Mutating a nanobody against a Microvirga DUF6894 protein

The target, a DUF6894 family protein from Microvirga or possibly one domain of it, is: MRYYFNLTNGEVAIRDEEGVDVSDIQMAMIYALEVVEELRAEDSTNSELWRGWRLEIVDAAGRMVQSIPLEAPSVQ

The starting nanobody is: QVQLQESGGGLVQAGGSLRLSCAASGSDAEIRVLTWYRQAPGKQREWVATMTSSLITFYASSVEGRFTLSRDNAKNTVYLQMNSLKPEDTAVYYCNLFRDRQEYWGQGTQVTVSS

Computed backbone of the complex, before any changes:
Amino acid sequence: MRYYFNLTNGEVAIRDEEGVDVSDIQMAMIYALEVVEELRAEDSTNSELWRGWRLEIVDAAGRMVQSIPLEAPSVQ
Amino acid sequence: QVQLQESGGGLVQAGGSLRLSCAASGSDAEIRVLTWYRQAPGKQREWVATMTSSLITFYASSVEGRFTLSRDNAKNTVYLQMNSLKPEDTAVYYCNLFRDRQEYWGQGTQVTVSS
């Protein structure tokens, strides 16, 4: 199944035109975690840059299946 | 281009322990998110556990409390410590990661738990 991984802050959208073929939604969630970790790693001060941004998982029918905030929680 | 190598499988009695290793190598092989799956004969592949680069871990309910993920960054290796093993844990265990929109899988390591 093909899923798309879009970035948005509610005003700006960066659409994933390519998508990724994975076996199910759980694999899509794992890939989404990889994307989020990569984006957070590229910005060492990441809290301000990613304020209000989220990664949206969209299926081939255009339905949003999941949304993951990019702003890192304050955890130890 | 990433290569994954599982090791540490074997034959063990119920209640015993094993530690599996998944070593990643190749260009751009730094582990960010690594996942363990298992597949028993005649069954679908089953998610077991996932570790992120921030050391956040997720476990399937069937293994939670018995299995523990850890990592050694110097060796670019993730470990799956399996305690209190049951015959139901018998399977080939695979590690998996994504890089550049592609999945990478190891060849698997056999775990056999005798009653």

The site centres on a target helix, with a greasy patch of Met27, Ile30, Tyr31 and Leu33 leading into the acidic Glu34, Glu37 and Glu38. A nearby loop adds Asp16 and Glu18.

All structures and binding outcomes here are computational predictions, not experimental measurements. Numbering is sequential, without an antibody scheme. Mutated residues are always the nanobody's, and the partners they contact are the target's. Each mutant is built on and compared with the best design so far, the reference.

We begin with Glu30→Asp in CDR1 and Phe58→Asp in CDR2. Glu30 has no steady partner, and Phe58 only grazes Leu33. By the model's reckoning, the mutant is a stronger binder than the starting design, and it becomes the reference. Neither aspartate holds on to the target, though the nanobody's Ser54 gains a backbone hydrogen bond to Glu37. Any benefit may be indirect.

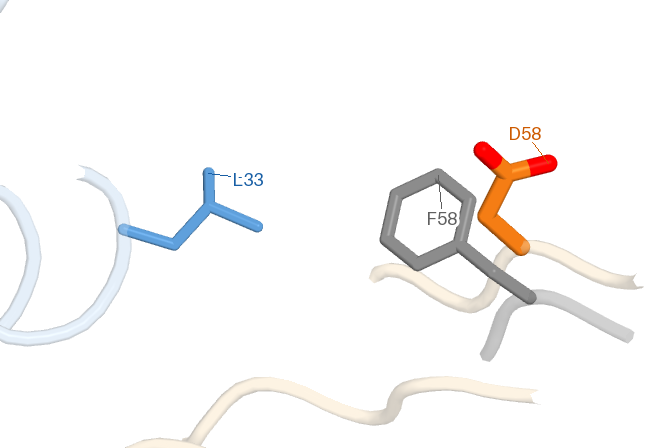
Phe58→Asp beside target Leu33, with the old side chain gray, the new one orange and target residues blue. Each close-up shows one of several predicted models, with close polar atoms joined by dashes; the description keeps to bonds found in a majority of the models.

Next come Ser53→Leu, Leu55→Gly and Ile56→Val in CDR2, with Asp100→Gly in CDR3. Ser53 hydrogen-bonds to Glu37, Ile56 rests on Pro73, and the others lack steady contacts. This mutant is predicted to bind better, so all four carry forward. Leu53 lies against Glu37, Val56 lets go of Pro73, Gly55 stays clear and Gly100 brushes Tyr31. Removing a carboxylate near an acidic surface may help, but the credit cannot be divided.

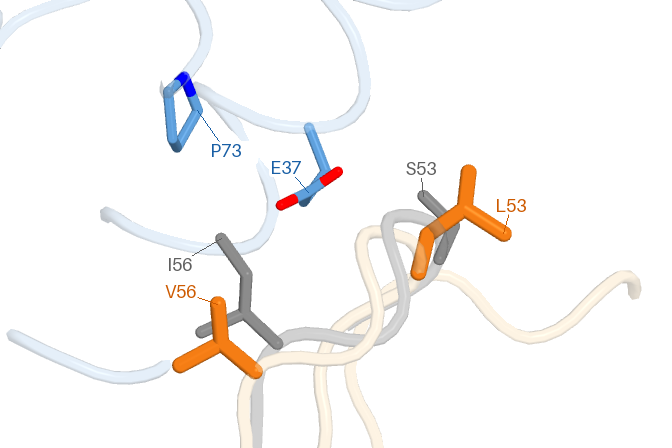
Ser53→Leu and Ile56→Val, with target Glu37 and Pro73.

Arg32→Asn in CDR1 and Arg99→Ser in CDR3 replace two salt-bridge partners of Glu34; Arg32 also lies along Glu37 and Glu38. With these mutations, the reference is expected to remain much the better binder. The model cannot place the mutant reliably, plausibly because short neutral side chains leave the helix's charge unanswered.

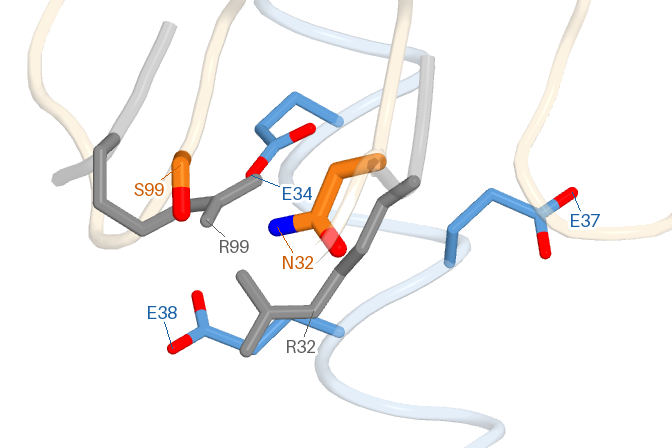
Arg32→Asn and Arg99→Ser laid onto the reference pose, with target Glu34, Glu37 and Glu38.

Leu53→Ser, at the Glu37 contact, is paired with Arg101→Met. Arg101 reaches from CDR3 to salt-bridge Asp16 and Glu18, hydrogen-bond the Gly19 backbone and lean on Val20. The model reckons this mutant far weaker, with no dependable pose. Serine already served at 53 in the starting design, so suspicion falls on methionine, which offers length without charge.

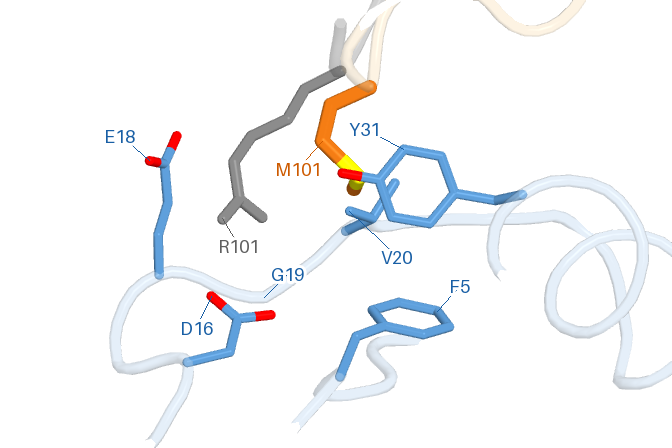
Arg101→Met laid onto the reference pose, with target Asp16, Glu18, Gly19 and Val20.

Arg32→Lys and Arg99→Asn alter both bridges to Glu34, while Ser54→Ile changes a hydrogen-bond partner of Glu37 and Gly100→Arg a light contact with Tyr31. Predicted binding is far worse, and the orientation is unresolved. Net charge is unchanged, which suggests that the shape and placement of the charged groups matter, or that isoleucine fits poorly.

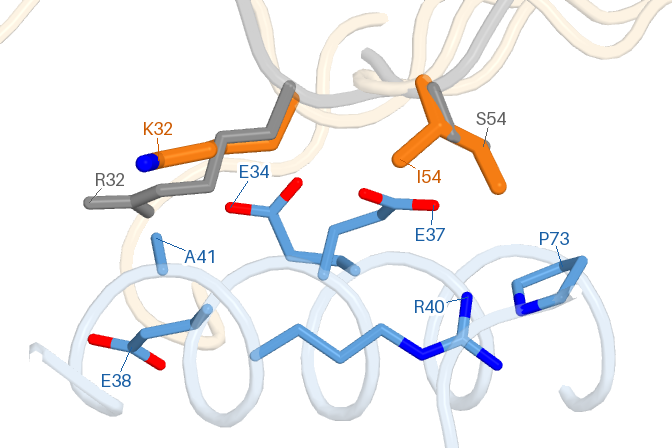
Arg32→Lys and Ser54→Ile laid onto the reference pose, with target Glu34, Glu37, Glu38 and Arg40.

Arg32→Lys returns with Ser54→Met, Gly100→Thr and Phe98→Val. Phe98, in CDR3, spreads across Val22, Met27, Ile30, Tyr31 and Glu34. Here the reference keeps a large predicted lead, and no convincing complex forms. Like the previous mutant, this one loses both Arg32 and Ser54, a possible common cause.

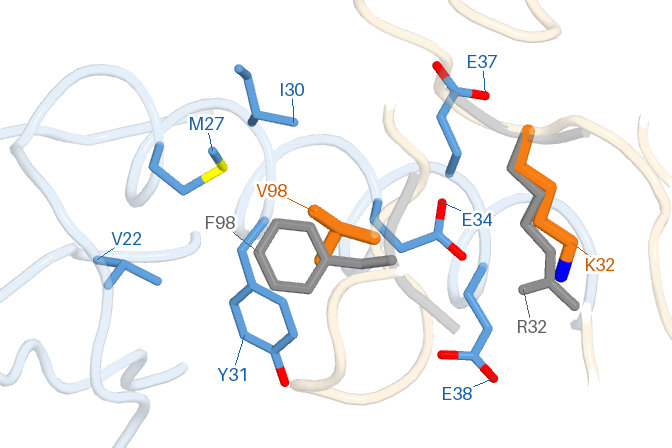
Phe98→Val and Arg32→Lys laid onto the reference pose, with target Met27, Ile30, Tyr31 and Glu34.

Arg32→Asn and Ser54→Tyr change just those two partners of the helix's glutamates. By the model's estimate, the mutant is a far weaker binder, although it does dock. Asn32 hydrogen-bonds to Glu34, as does the backbone of the nanobody's Val33, and Tyr54 lies against Glu37. These contacts apparently cannot replace a salt bridge and the serine's hydrogen bond.

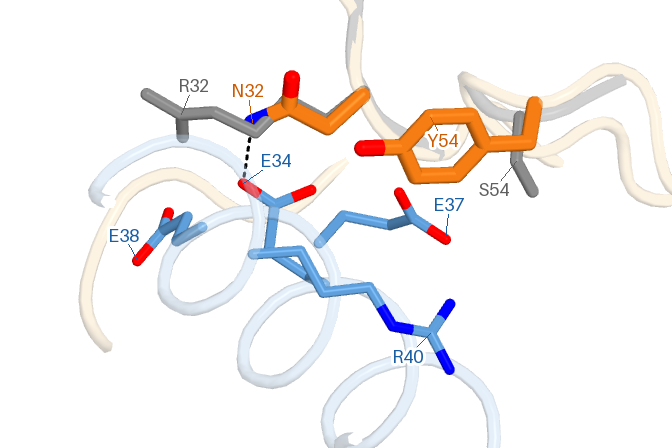
Arg32→Asn and Ser54→Tyr, with target Glu34, Glu37, Glu38 and Arg40.

Leu53→Pro and Arg101→Thr act on the contacts with Glu37 and the acidic loop, respectively. The mutant is computed to bind far worse, and its placement is uncertain. Threonine is short and neutral, a poor match for distant carboxylates, and proline may also distort CDR2.

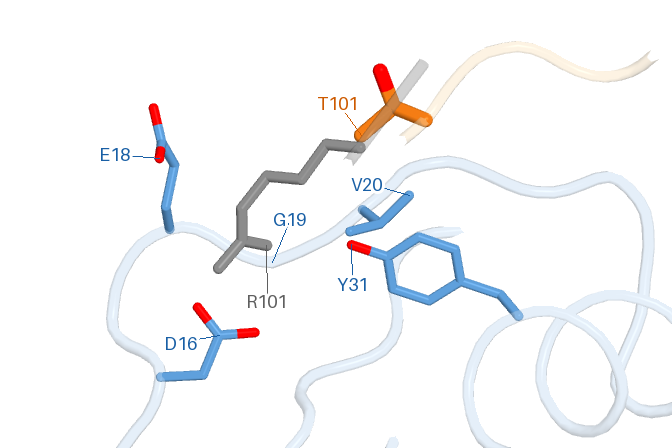
Arg101→Thr, with target Asp16, Glu18, Gly19 and Val20.

Arg32→His, Val33→Ala, Gly100→Ser and Arg101→Lys come together. Besides the two arginines and the glycine near Tyr31, this involves the CDR1 valine seated on Leu33, Glu34 and Glu37. The prediction leaves the reference far ahead, with no reliable pose for the mutant. Lysine keeps the charge at 101, but the weakened CDR1 side chains could explain the loss by themselves.

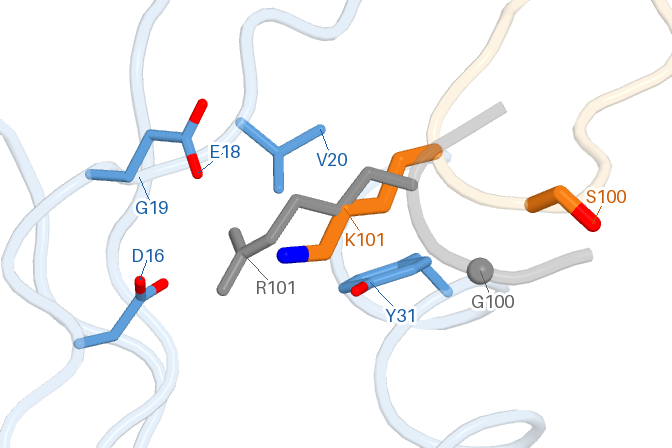
Arg101→Lys and Gly100→Ser, with target Asp16, Glu18, Val20 and Tyr31.

Leu53→Ser, Val56→Ile, Asp58→Phe and Gly100→Asp restore four starting residues. At present Leu53 meets Glu37, Gly100 skims Tyr31, and the others have no steady partner. The model judges the mutant weaker. Ser53 regains its hydrogen bond and Phe58 its glancing contact with Leu33, while Ile56 and Asp100 stay clear. The contacts explain little, but the result agrees with the earlier gains.

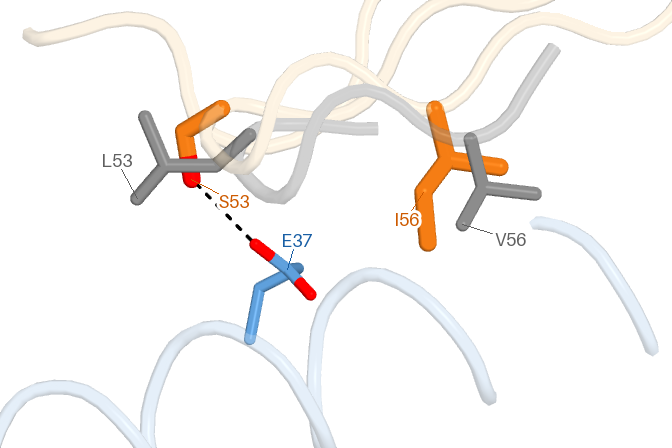
Leu53→Ser and Val56→Ile, with target Glu37.

Arg32→Leu, Thr35→Arg, Thr52→Ser and Phe98→Ala span all three CDRs. The old residues touch the glutamate cluster, Ile30, Glu37 and the greasy patch, respectively. Modelled binding is far worse, without a settled pose. A salt bridge and much nonpolar surface go at once, and Arg35 probably crowds Ile30.

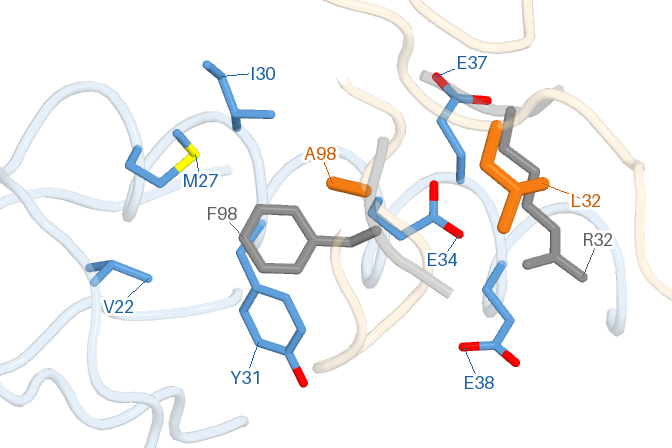
Phe98→Ala and Arg32→Leu laid onto the reference pose, with target Met27, Ile30, Tyr31 and Glu34.

Arg32→Lys, Ser54→His, Phe98→Tyr and Arg101→Tyr alter contacts on the helix's acidic end, the greasy patch and the loop. Should they go in, the reference is predicted to be the better binder by a wide margin. The mutant finds no trustworthy orientation, and with two arginines gone we learn little about tyrosine at 98.

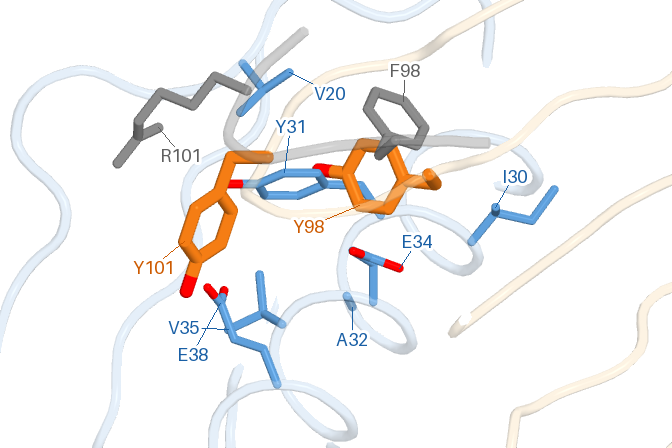
Phe98→Tyr and Arg101→Tyr laid onto the reference pose, with target Val20, Ile30, Tyr31 and Glu34.

Leu53→Pro, Phe98→Trp and Arg101→Tyr change the partners of Glu37, the greasy patch and the acidic loop. The model makes this a much weaker binder and cannot position it with confidence. Losing the loop's salt bridges is a likely reason, though proline or the larger ring may contribute.

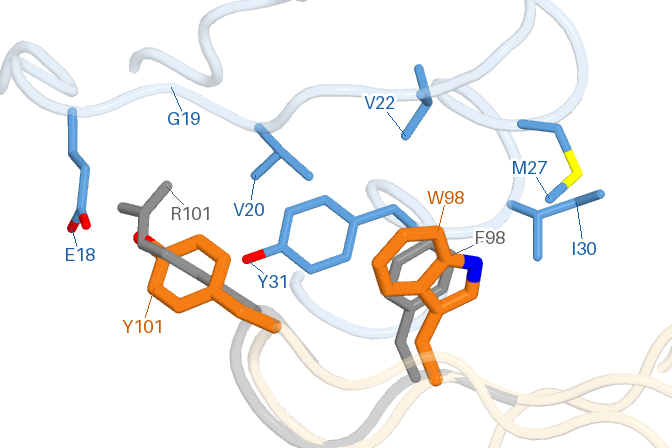
Phe98→Trp and Arg101→Tyr, with target Glu18, Val20, Met27, Ile30 and Tyr31.

Asn96→Gly and Phe98→Met both fall in CDR3, where Asn96 just reaches Met27 and Ile30 beside the phenylalanine's broad footprint. The mutant is predicted to bind about as well, and the reference stays. Gly96 loses contact, while Met98 keeps all the ring's partners except Glu34. The nanobody's Tyr37 gains a hydrogen bond to Asp24, and its Val33 trades packing on Glu37 for a backbone bond to Glu34. An aromatic ring seems dispensable at 98.

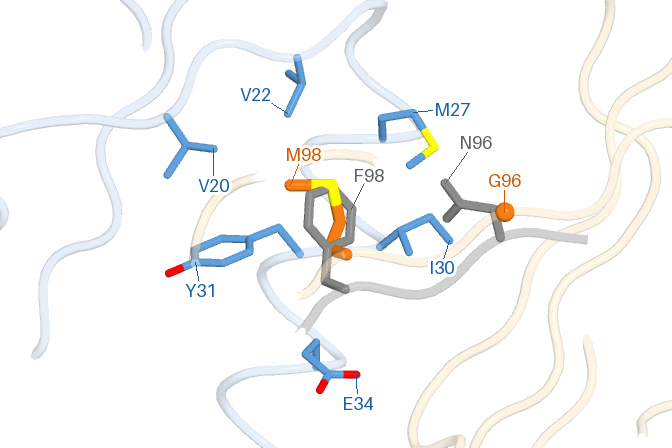
Phe98→Met and Asn96→Gly, with target Val22, Met27, Ile30 and Tyr31.

Thr35→Ser, Asn96→Thr and Phe98→Val change three residues that face Ile30. With these in place, the reference is outperformed in the prediction, and the mutant takes over. Ser35 still meets Ile30, Thr96 grazes Met27, and Val98 covers Ile30, Tyr31 and Glu34. The nanobody's Tyr37 now hydrogen-bonds to Asp24 and the Met27 backbone, and its Thr52 reaches Leu33, although Arg101 releases Glu18. Less bulk may let the helix settle against the framework. Valine's earlier poor showing at 98 therefore probably reflects its companion mutations.

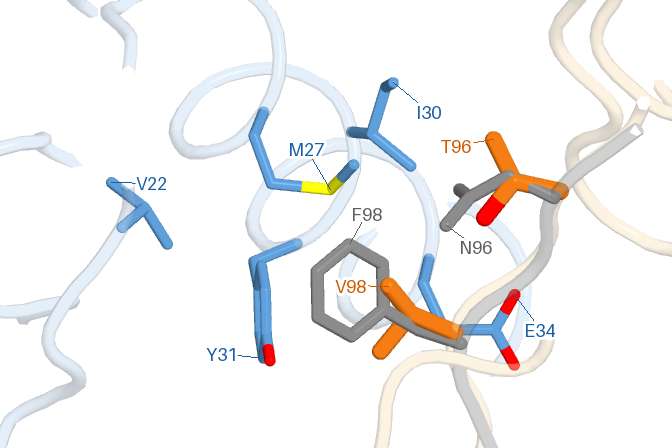
Phe98→Val and Asn96→Thr, with target Met27, Ile30, Tyr31 and Glu34.

Back in CDR2, Leu53→Asn and Val56→Met replace a contact with Glu37 and a faint one with Pro73. By the model's reckoning the mutant merely equals the reference, which is retained. Met56 picks up Leu33, but Asn53 hardly reaches Glu37 and the nanobody's Ser54 loses its backbone bond there. Gains and losses may cancel.

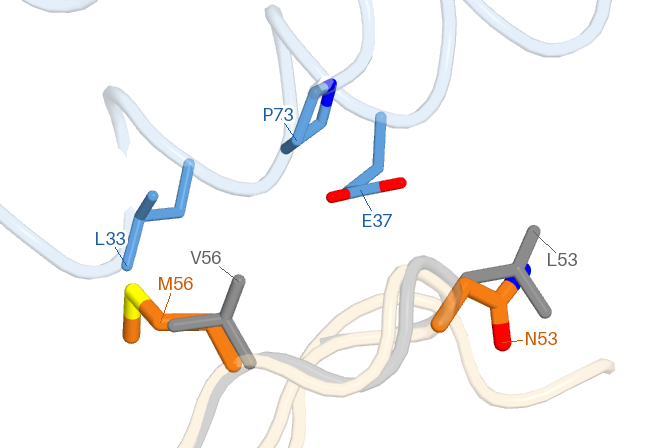
Leu53→Asn and Val56→Met, with target Leu33, Glu37 and Pro73.

Thr50→Asn and Leu53→Ile join Thr96→Ser and Val98→Ser. The threonines lightly touch the greasy patch, Leu53 rests on Glu37, and Val98 on Ile30, Tyr31 and Glu34. The mutant is expected to bind far worse. Asn50 meets Ile30 and Ile53 keeps Glu37, but Ser96 loses contact and Ser98 only skims Tyr31 and Glu34. The nanobody's Tyr37 loses both hydrogen bonds, and Arg101 regaining Glu18 does not compensate. The patch has probably become too polar and loosely covered.

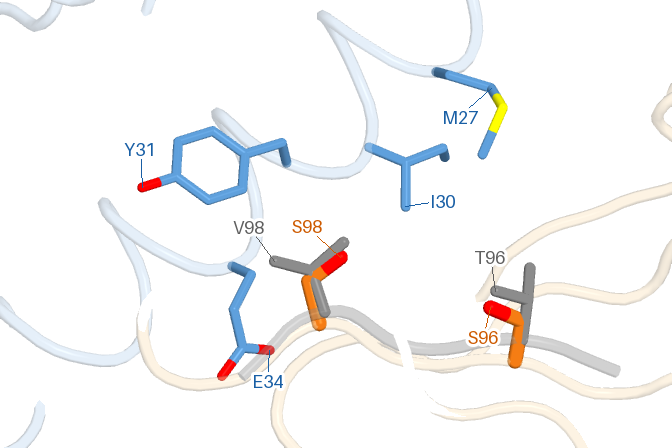
Val98→Ser and Thr96→Ser, with target Met27, Ile30, Tyr31 and Glu34.

Val33→Lys, Ser35→Trp and Glu103→Trp act along the helix. Val33 sits on Leu33, Glu34 and Glu37, Ser35 on Ile30, and CDR3's Glu103 lies against Met27 and hydrogen-bonds to Tyr31. The reference remains far stronger in the prediction, and the mutant has no credible pose. Three larger side chains probably overfill a close-fitting interface.

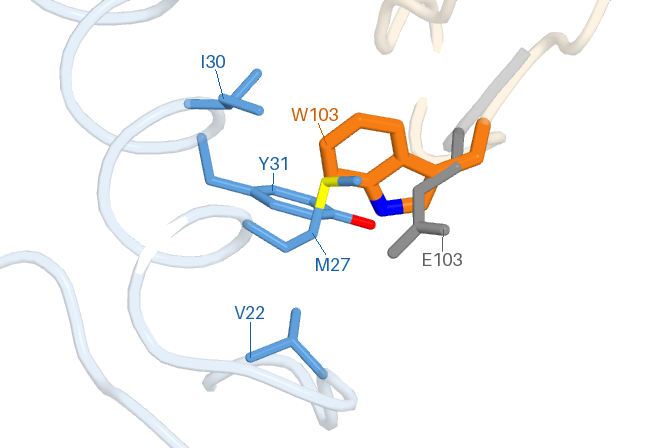
Glu103→Trp laid onto the reference pose, with target Val22, Met27, Ile30 and Tyr31.

The best design thus carries Glu30→Asp, Thr35→Ser, Ser53→Leu, Leu55→Gly, Ile56→Val, Phe58→Asp, Asn96→Thr, Phe98→Val and Asp100→Gly. It is predicted to bind far better than the start, with a confidently modelled interface: QVQLQESGGGLVQAGGSLRLSCAASGSDADIRVLSWYRQAPGKQREWVATMTLSGVTDYASSVEGRFTLSRDNAKNTVYLQMNSLKPEDTAVYYCTLVRGRQEYWGQGTQVTVSS

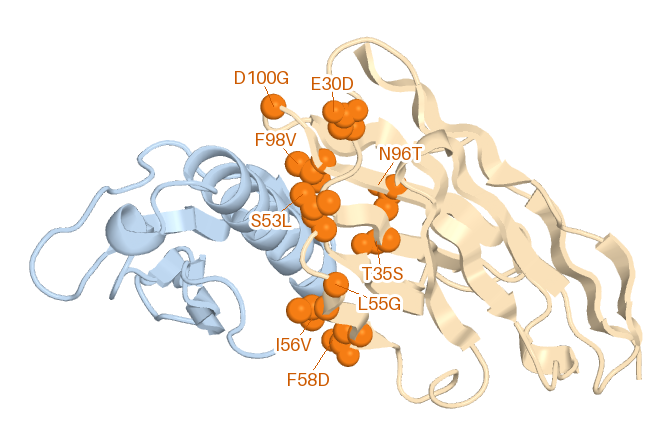
The final complex, with the target pale blue, the nanobody pale orange and side chains that differ from the start as orange spheres.

For this target, the predictions favor arginines against the acidic groups: Arg32 and Arg99 on Glu34, and Arg101 on Asp16. Every mutant that replaces one fares far worse, even with lysine, though none tests the replacement alone. They also favor a small polar residue at 54, where serine hydrogen-bonds to the target's Glu37 and Arg40.

Over the greasy patch, the predictions favor modest side chains: valine at 33, serine at 35, threonine at 96 and a nonpolar residue such as valine at 98. Around these, the nanobody's Tyr37 bonds to Asp24 and Met27, Thr52 to Glu37 and Glu103 to Tyr31, while its framework Trp47 and Trp105 rest on Gln26 and Met27. Positions 53 and 56 allow some latitude. The changes to avoid, on this computed evidence, are removing the arginines, adding bulk at 35 or 54, and paring 98 down to alanine or serine.